Antibody edits against a Micrococcales metallopeptidase family protein

A glutamate on a helix of the target, a metallopeptidase family protein from Micrococcales, sits among hydrogen-bonding groups from an antibody Fv. Beside it lies a hydrophobic patch that extends to a nearby strand.

Target sequence: MRSRSAAFDDAVLRAVEVCESRWSVSVADIEIGVEEVPPSDPSSWEDSVPLGRAFPADGRHRARMVLYRLPIQTRAHDRVEREALIEHVVRTQLAGLLGRPLDDEDDL

Starting Fv: VH: QVQLVQSGAEVKKPGASVKVSCKASGYTFTNHYMHWVRQAPGQGLEWMGRINPNSGDTKYAPRLQDRVTMTRDTSTSTVYMELSSLRSEDTAVYYCARTERLTLGYWGQGTTVTVSS VL: DVVMTQSPLSLPVTLGQPASISCKSSQSSSEILGLSSLNWFQQRPGQSPRRLIYWASNISSGVPDRFSGSGSGTDFTLKISRVEAEDVGVYYCMQITPELFTFGQGTRLEIK

A model of the two together, with the target as the first chain:
């Protein structure tokens, strides 16, 4: 039996692969991570807890995105909804990093 | 139930071309990159390139870029790899491999191509 | 360009004993889920390659848990906790970059 953490990570990898194929791109230069919760800083006082964040490349660091596991798991009611939410977060964050526009299919 | 079934063995002379097919089933053909990897007798694995079956976009290993062409037919869920100007060192088993989790998770049975004078 | 170096190239092992294979990359790659783009494949005699490990430490479906992967940056290890007769074959590491996939030269595992 796979742990819940491994199932989450697997869904992230699946979503990334679909984005690569759909957009004919490579994410090999992008770091993709999962953290339990967003950092506690002034921006975290926002009305809604972020589900992920993207950090563009700079002179010393590769582009990076992060999904926040607990916020995603808290908002989703079941596995199907959780996987859809993961796909949405991956798609929107990668679109931002890759400079791609989003369309209505990218919304939840 | 993902299956990748490749065309049969080929014997070719130097200077000829070969086209190997890889028929995919058990998944949505356009959702995953297809790669080609070859292995000369007694040697290791050499990545040849990949094709996006949705768009037809390709990327080839630099060593082979001038001689390799990859295409696909979405109506038959089939990817093709063509290698031209064959030389004896092109004798190898040629594998198609589909991505899974961004790496090569499913492999065809291999197609032996023998190039001899 | 990326160069992948495996050691040892030949690995005789007694049945039931552990085995360890090293893979070193000439450059690091991006991480996904805190893990490098380093993958391990097994090729049994006369068969197609089979993926064992993806993204440094994730075990592929159907692969026995006696196989494990570890490492980061440029240094990676595949371990077999107890070698069985069916483990005979050649083991390859592979790194993904935007330009290409690069395989190590392979490690031949044999039962002595």
């Amino acid at each position: 039996m796979r742990s819940r953490s491994a199932a989450f990570d697997d869904a992230v990898l699946r979503a990334v692969e679909v984005c690569e194929s759909r957009w004919s791109v490579s994410v090999a230069d992008i770091e993709i991570g999962v953290e339990e919760v967003p950092p506690s800083d002034p921006s975290s006082w926002e009305d809604s807890v972020p589900l992920g964040r993207a950090f563009p490349a700079d002179g010393r660091h590769r582009a990076r995105m992060v999904l926040y596991r607990l916020p995603i798991q808290t908002r989703a009611h079941d596995r199907v909804e959780r996987e859809a939410l993961i796909e949405h977060v991956v798609r929107t964050q990668l679109a931002g990093l890759l400079g791609r526009p989003l369309d209505d299919e990218d919304d939840l | 139930q993902v299956q990748l079934v490749q065309s049969g063995a080929e014997v070719k002379k130097p200077g000829a071309s070969v086209k190997v097919s890889c028929k995919a089933s058990g998944y949505t053909f356009t959702n995953h990159y297809m790669h080609w990897v070859r292995q000369a007798p007694g040697q290791g694995l050499e990545w040849m390139g990949r094709i996006n079956p949705n768009s037809g976009d390709t990327k080839y290993a630099p060593r082979l870029q001038d001689r390799v062409t990859m295409t696909r037919d979405t109506s038959t869920s089939t990817v093709y790899m063509e290698l031209s100007s064959l030389r004896s060192e092109d004798t190898a088993v040629y594998y198609c491999a589909r991505t899974e989790r961004l790496t090569l998770g499913y492999w065809g049975q291999g197609t032996t191509v023998t190039v001899s004078s | 360009d990326v160069v992948m170096t495996q050691s040892p190239l030949s690995l005789p092992v007694t049945l039931g004993q552990p085995a360890s294979i090293s893979c070193k990359s000439s450059q690091s790659s991006s991480e996904i889920l805190g893990l490098s783009s380093l993958n391990w494949f097994q090729q049994r005699p006369g068969q197609s390659p089979r993926r064992l490990i993806y993204w440094a430490s994730n075990i592929s479906s159907g692969v026995p848990d006696r196989f494990s992967g570890s490492g980061s940056g440029t240094d990676f290890t595949l371990k077999i906790s107890r070698v069985e007769a069916e483990d005979v074959g050649v083991y390859y590491c592979m790194q993904i970059t935007p330009e290409l996939f690069t395989f190590g030269q392979g490690t031949r595992l044999e039962i002595k």

All structures and binding changes described here are computational predictions rather than laboratory observations.

Binder residues carry HC or LC, for heavy or light chain, and residues without a prefix belong to the target. Numbering is sequential along each chain, which makes the glutamate E17. Each trial is compared with the parent sequence, meaning the best design so far.

Q: HC T30, in CDR-H1, hydrogen-bonds to S21 through its backbone. If you try HC T30->Y, what outcome for binding would you anticipate?

A: A predicted improvement, and the edit joins the parent sequence. Tyrosine keeps the backbone bond and also lies against R22, so its longer reach probably explains the gain.

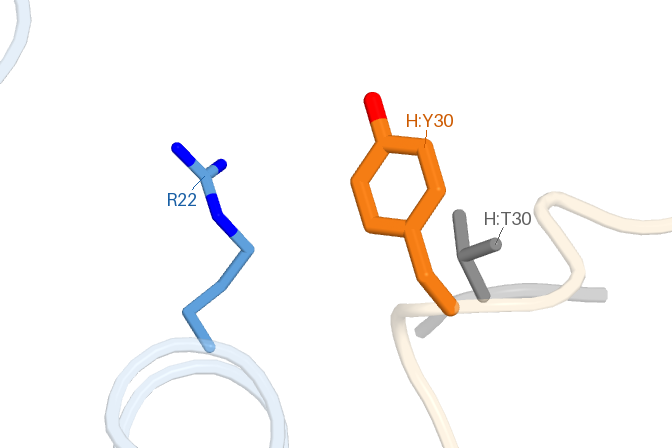
HC T30->Y beside target R22, with the old side chain gray, the new one orange and the target blue. Dashes in these pictures mark polar contacts in a single prediction; the text goes by what most predictions agree on, which may be fewer bonds.

Q: HC N52, in CDR-H2, bonds to the S21 backbone and touches S24. HC L102, in CDR-H3, rests on V16 and E17, and its backbone bonds to E17. What's the predicted effect of HC N52->L with HC L102->N on binding?

A: Strongly negative, so neither edit is kept. The variant cannot be placed reliably on the target. Losing a polar side chain at a polar spot and a hydrophobic one at a greasy spot could each be responsible.

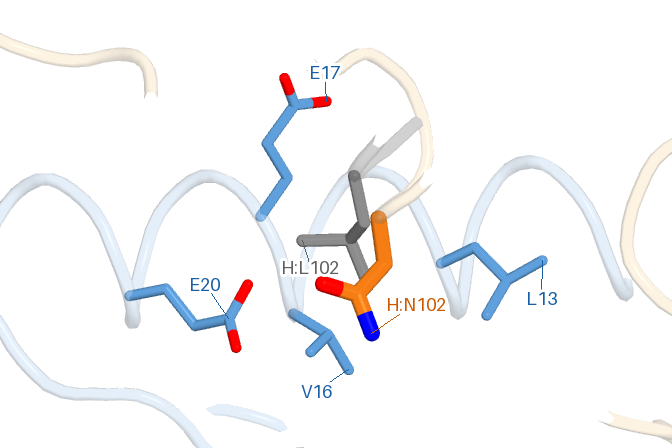
HC L102->N with target L13, V16, E17 and E20.

Q: HC N52 sits by S21 and S24, while LC I59, in CDR-L2, makes a backbone hydrogen bond to R2. What is the expected binding outcome of HC N52->H with LC I59->D?

A: Probably diminished binding, and the parent sequence stands. Histidine keeps the S21 bond and adds one to S24, but the aspartate has no steady contact. HC Y30 and HC Y33 lose contacts with S21, and HC H32 loses its bond to E17. The larger ring may unsettle CDR-H1, though either edit could carry the cost.

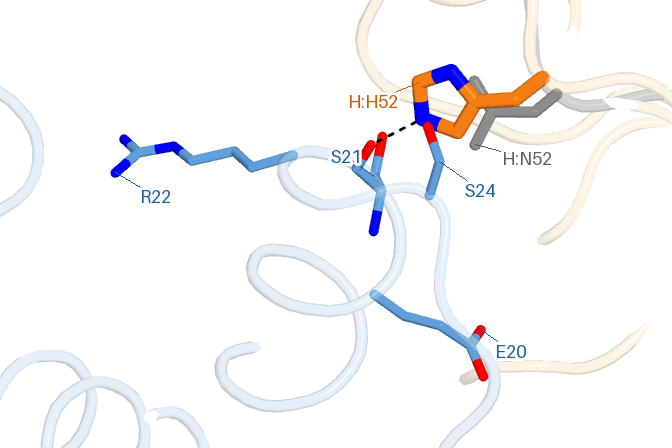
HC N52->H with target E20, S21, R22 and S24.

Q: HC H32, in CDR-H1, hydrogen-bonds to E17 and, through its backbone, to S21. HC L102 lies against V16 and E17. Would HC H32->E with HC L102->Y make a stronger or a weaker candidate?

A: Much weaker, the prediction suggests, and both edits are dropped. No dependable bound arrangement emerges. Glutamate may repel E17 and tyrosine may crowd the helix, but this trial cannot separate the two.

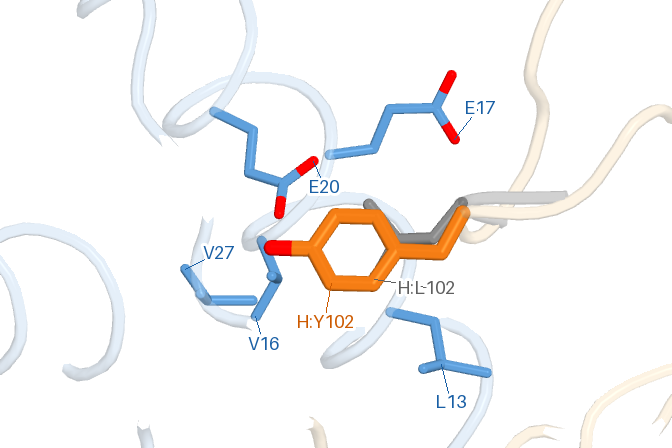
HC L102->Y, overlaid on the parent's pose, with target L13, V16, E17, E20 and V27.

Q: HC Y33, in CDR-H1, covers E20 and S21 and bonds to the V25 backbone, while HC N52 bonds to the S21 backbone. Should I expect HC Y33->L with HC N52->D to boost binding?

A: No, expect a steep decline. The complex becomes uncertain, and the parent sequence stays. Leucine cannot replace tyrosine's hydrogen bond, and aspartate cannot donate one to a backbone carbonyl, so either edit could be at fault.

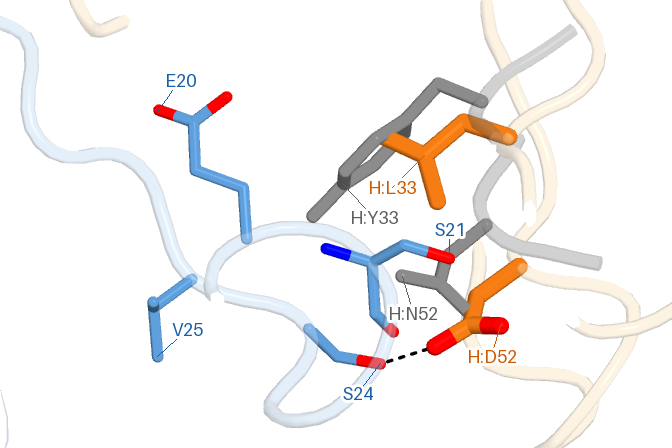
HC Y33->L and HC N52->D with target E20, S21, S24 and V25.

Q: LC L33, in CDR-L1, nestles among D9, V12, L13, G33 and V34 and pairs backbone to backbone with target I32. HC N52 contacts S21 and S24. Any binding penalty from HC N52->E with LC L33->Y?

A: Yes, a large predicted penalty, so the pair is set aside. With no trustworthy structure, the reasons are guesses: tyrosine may be too bulky for leucine's niche, and glutamate lacks asparagine's hydrogen-bond donor.

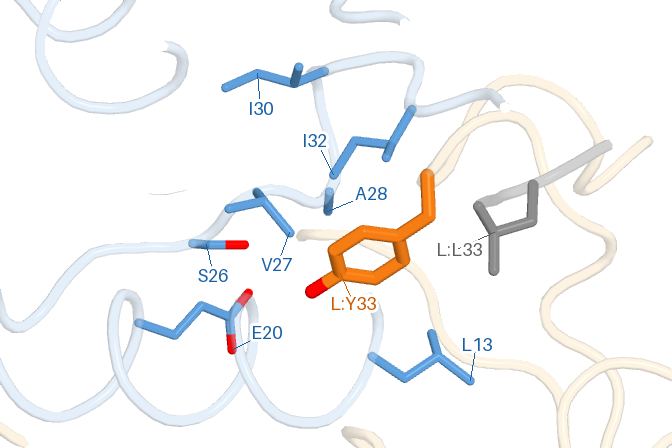
LC L33->Y, overlaid on the parent's pose, with target residues including L13, V27, I30 and I32.

Q: HC L102 touches V16 and E17, with a backbone bond to E17. If you try HC L102->I alone, what would you anticipate for binding?

A: A large predicted decline, and leucine stays. Isoleucine holds on to E17 but loses V16. Elsewhere, LC L33 slips off L13 and HC N52 gains a bond to S24. Since the two side chains are isomers, shape is the likely issue: branching next to the backbone seems to fit this helix face poorly.

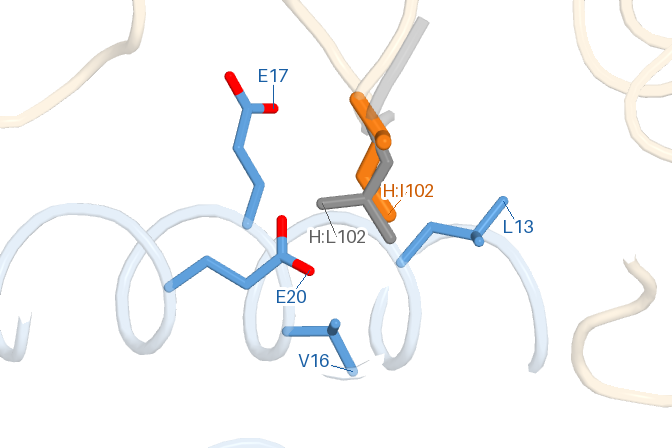
HC L102->I with target L13, V16, E17 and E20.

Q: LC L33 bridges the helix at D9, V12 and L13 and the strand from I32 to V34. What's the modelled effect of LC L33->T on binding?

A: Negative, so the edit is not carried forward. Threonine retains the backbone pairing but loses L13 and G33, while HC N31 and HC N52 gain bonds to S21 and S24 respectively. A short side chain bearing a hydroxyl probably suits this largely hydrophobic niche less well.

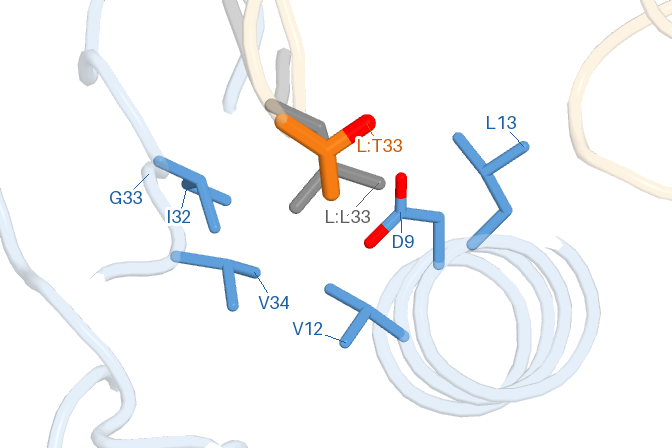
LC L33->T with target D9, V12, L13, I32, G33 and V34.

Q: LC I32, in CDR-L1, leans on the target's L13 and I32. What is the expected binding outcome of LC I32->E?

A: Probably much diminished binding, and the parent sequence is unchanged. The variant finds no convincing position on the target. Burying a carboxylate against hydrophobic side chains is costly, which is the likely cause.

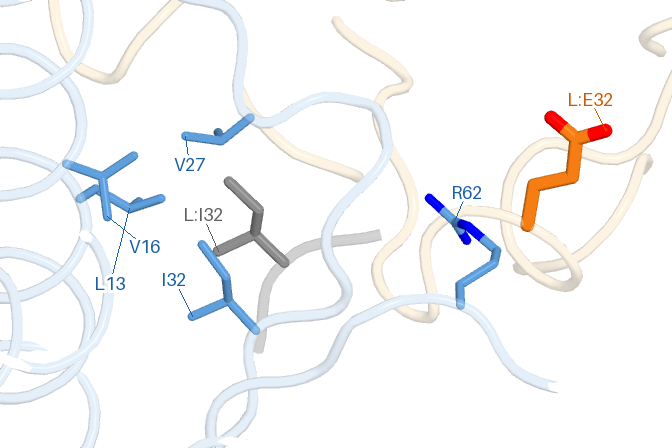
LC I32->E, overlaid on the parent's pose, with target L13, V16, V27, I32 and R62.

Q: HC H32 lies against E17 and hydrogen-bonds to it, while its backbone bonds to S21. Would the HC H32->K variant be a stronger or a weaker candidate for binding?

A: Far weaker by prediction, so histidine remains. Lysine might look like a natural partner for E17, yet no reliable complex results. The compact ring and its bonding geometry may matter more than an opposite charge.

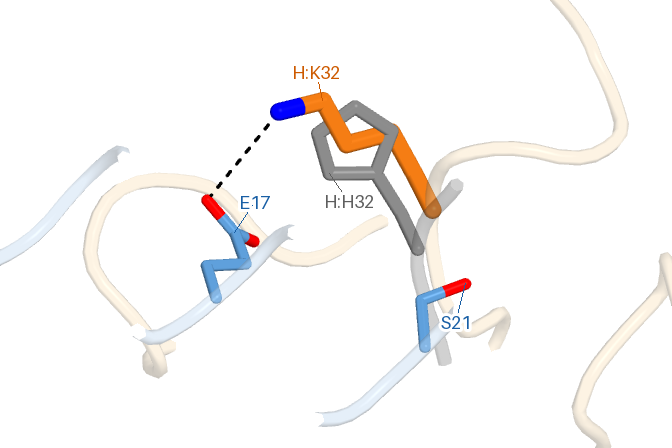
HC H32->K with target E17 and S21.

Q: LC P98, in CDR-L3, sits against the target loop at A28 and D29. Should I expect LC P98->G to boost binding?

A: Yes, a large boost is predicted, and the edit enters the parent sequence. Glycine only grazes A28, but LC E99 now meets S26, LC L35 meets D9, and HC Y33 bonds to the E20 backbone, although LC L33 loses L13. Removing the rigid proline may let the surrounding loops settle more favorably.

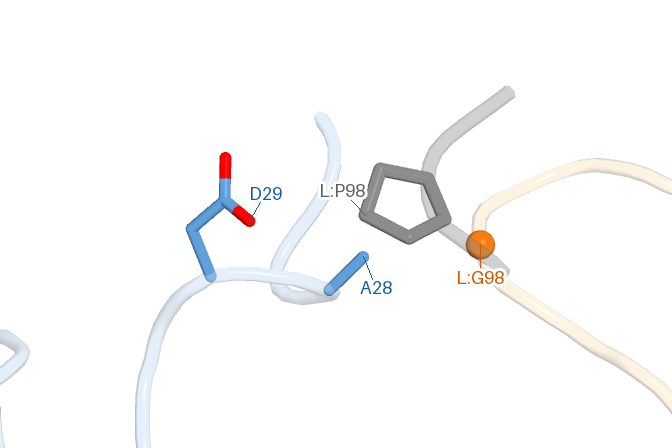
LC P98->G with target A28 and D29.

Q: HC R101, in CDR-H3, runs along D10, L13 and R14. It forms a salt bridge with D10 and a backbone bond to E17, with its charge close to that of R14. LC S37, in CDR-L1, has no steady target contact. Any binding penalty from HC R101->L with LC S37->G?

A: None; it's a predicted bonus, and both edits are carried forward. Leucine still touches D10 and L13 and keeps the E17 bond, while glycine makes no steady contact. LC I32 gains V16 and LC Y54 gains D10, whereas HC Y30 loses R22 and LC L35 loses D9. Relief of repulsion from R14 may outweigh the lost salt bridge, but neither edit is tested alone.

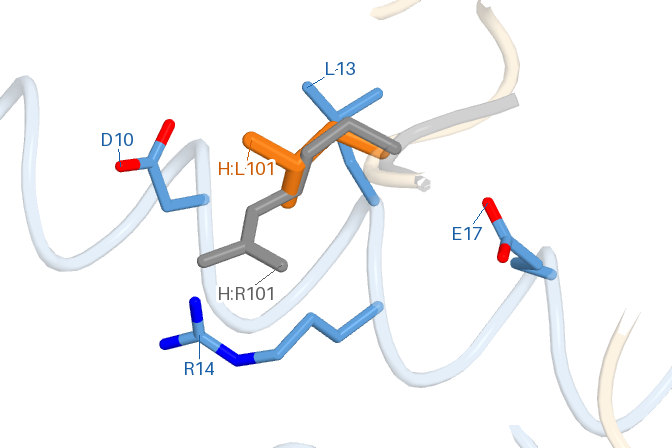
HC R101->L with target D10, L13, R14 and E17.

Q: HC Y30 now offers just its backbone bond to S21, and LC L33 contacts D9, V12, L13, I32 and G33. If you try HC Y30->I with LC L33->V, what would you anticipate?

A: Essentially no change in predicted binding, so the parent sequence stays. Isoleucine reaches R22, and valine trades L13 for V34, with both backbone bonds intact. Hydrophobic replacements seem tolerable here, though a gain from one could mask a loss from the other.

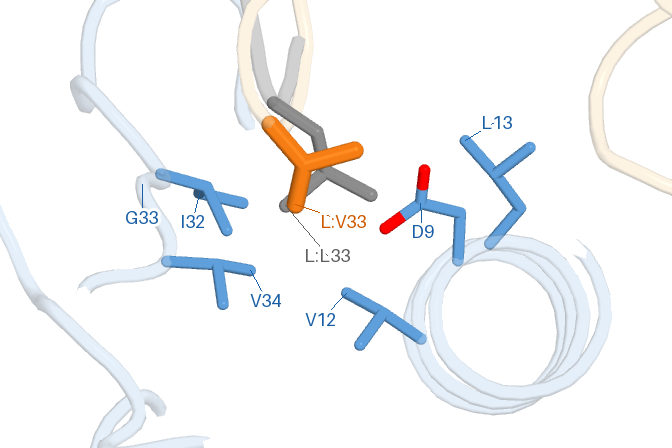
LC L33->V with target D9, V12, L13, I32, G33 and V34.

Q: HC T99, in CDR-H3, hydrogen-bonds to E17. What's the computed effect of HC T99->H on binding?

A: Sharply negative, and threonine is retained. The model cannot settle on a bound structure. There is probably room beside E17 for a small hydroxyl-bearing side chain at this position, but not for a ring.

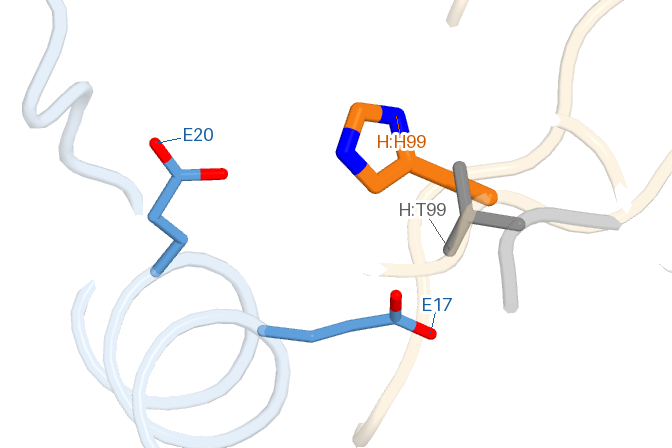
HC T99->H, overlaid on the parent's pose, with target E17 and E20.

Q: LC Y54, a framework residue, hydrogen-bonds to R2 and D10, and LC E99, in CDR-L3, rests on S26. What is the expected binding outcome of LC Y54->R with LC E99->L?

A: Probably unchanged binding, and neither edit is adopted. Arginine forms a salt bridge with D10 but comes close to the positive R2, effects that may cancel. Leucine hardly reaches S26. HC L101 gains contact with R14, and HC Y33 loses its bond to E20.

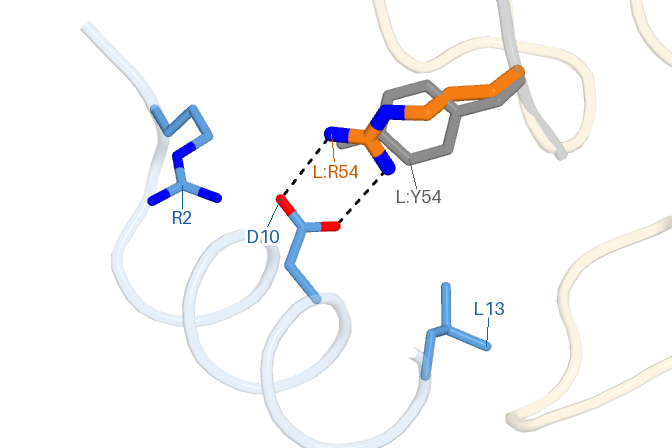
LC Y54->R with target R2, D10 and L13.

The best design overall carries HC T30->Y, HC R101->L, LC S37->G and LC P98->G. It is predicted to bind far better than the start, with a confidently modelled interface.

Its sequence: VH: QVQLVQSGAEVKKPGASVKVSCKASGYTFYNHYMHWVRQAPGQGLEWMGRINPNSGDTKYAPRLQDRVTMTRDTSTSTVYMELSSLRSEDTAVYYCARTELLTLGYWGQGTTVTVSS VL: DVVMTQSPLSLPVTLGQPASISCKSSQSSSEILGLSGLNWFQQRPGQSPRRLIYWASNISSGVPDRFSGSGSGTDFTLKISRVEAEDVGVYYCMQITGELFTFGQGTRLEIK

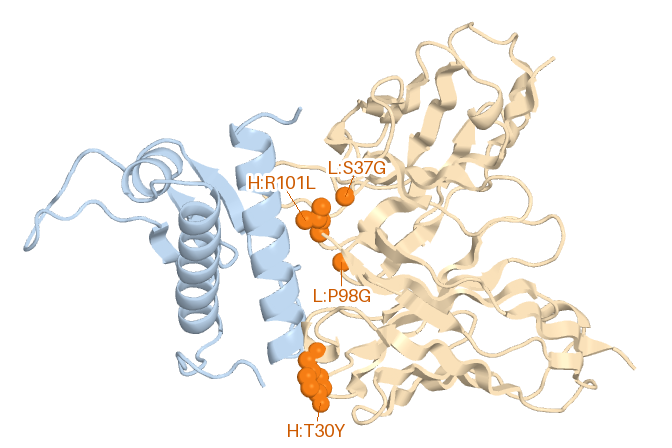
The whole final complex, with the target pale blue, the binder pale orange and side chains that differ from the start as orange spheres.

Around E17, the predictions favor closely fitted hydrogen-bonding groups: the side chains of HC H32 and HC T99, and the backbone of HC L101 and HC L102. From E20 to V25, the modelled interface uses polar partners, including HC Y33 and HC N52, although neither is edited alone.

The patch formed by V12, L13, V16 and target I32 favors aliphatic side chains of the right shape: leucine at HC 102, isoleucine at LC 32, and leucine or perhaps valine at LC 33. At the rim, the predictions prefer glycine to proline at LC 98 and tyrosine to threonine at HC 30. They also favor leucine at HC 101, at least alongside glycine at LC 37.

The changes they disfavor are charged or polar side chains in the hydrophobic patch, branching next to the backbone at HC 102, and longer or bulkier replacements for the side chains that bond to E17, even when the charge looks complementary.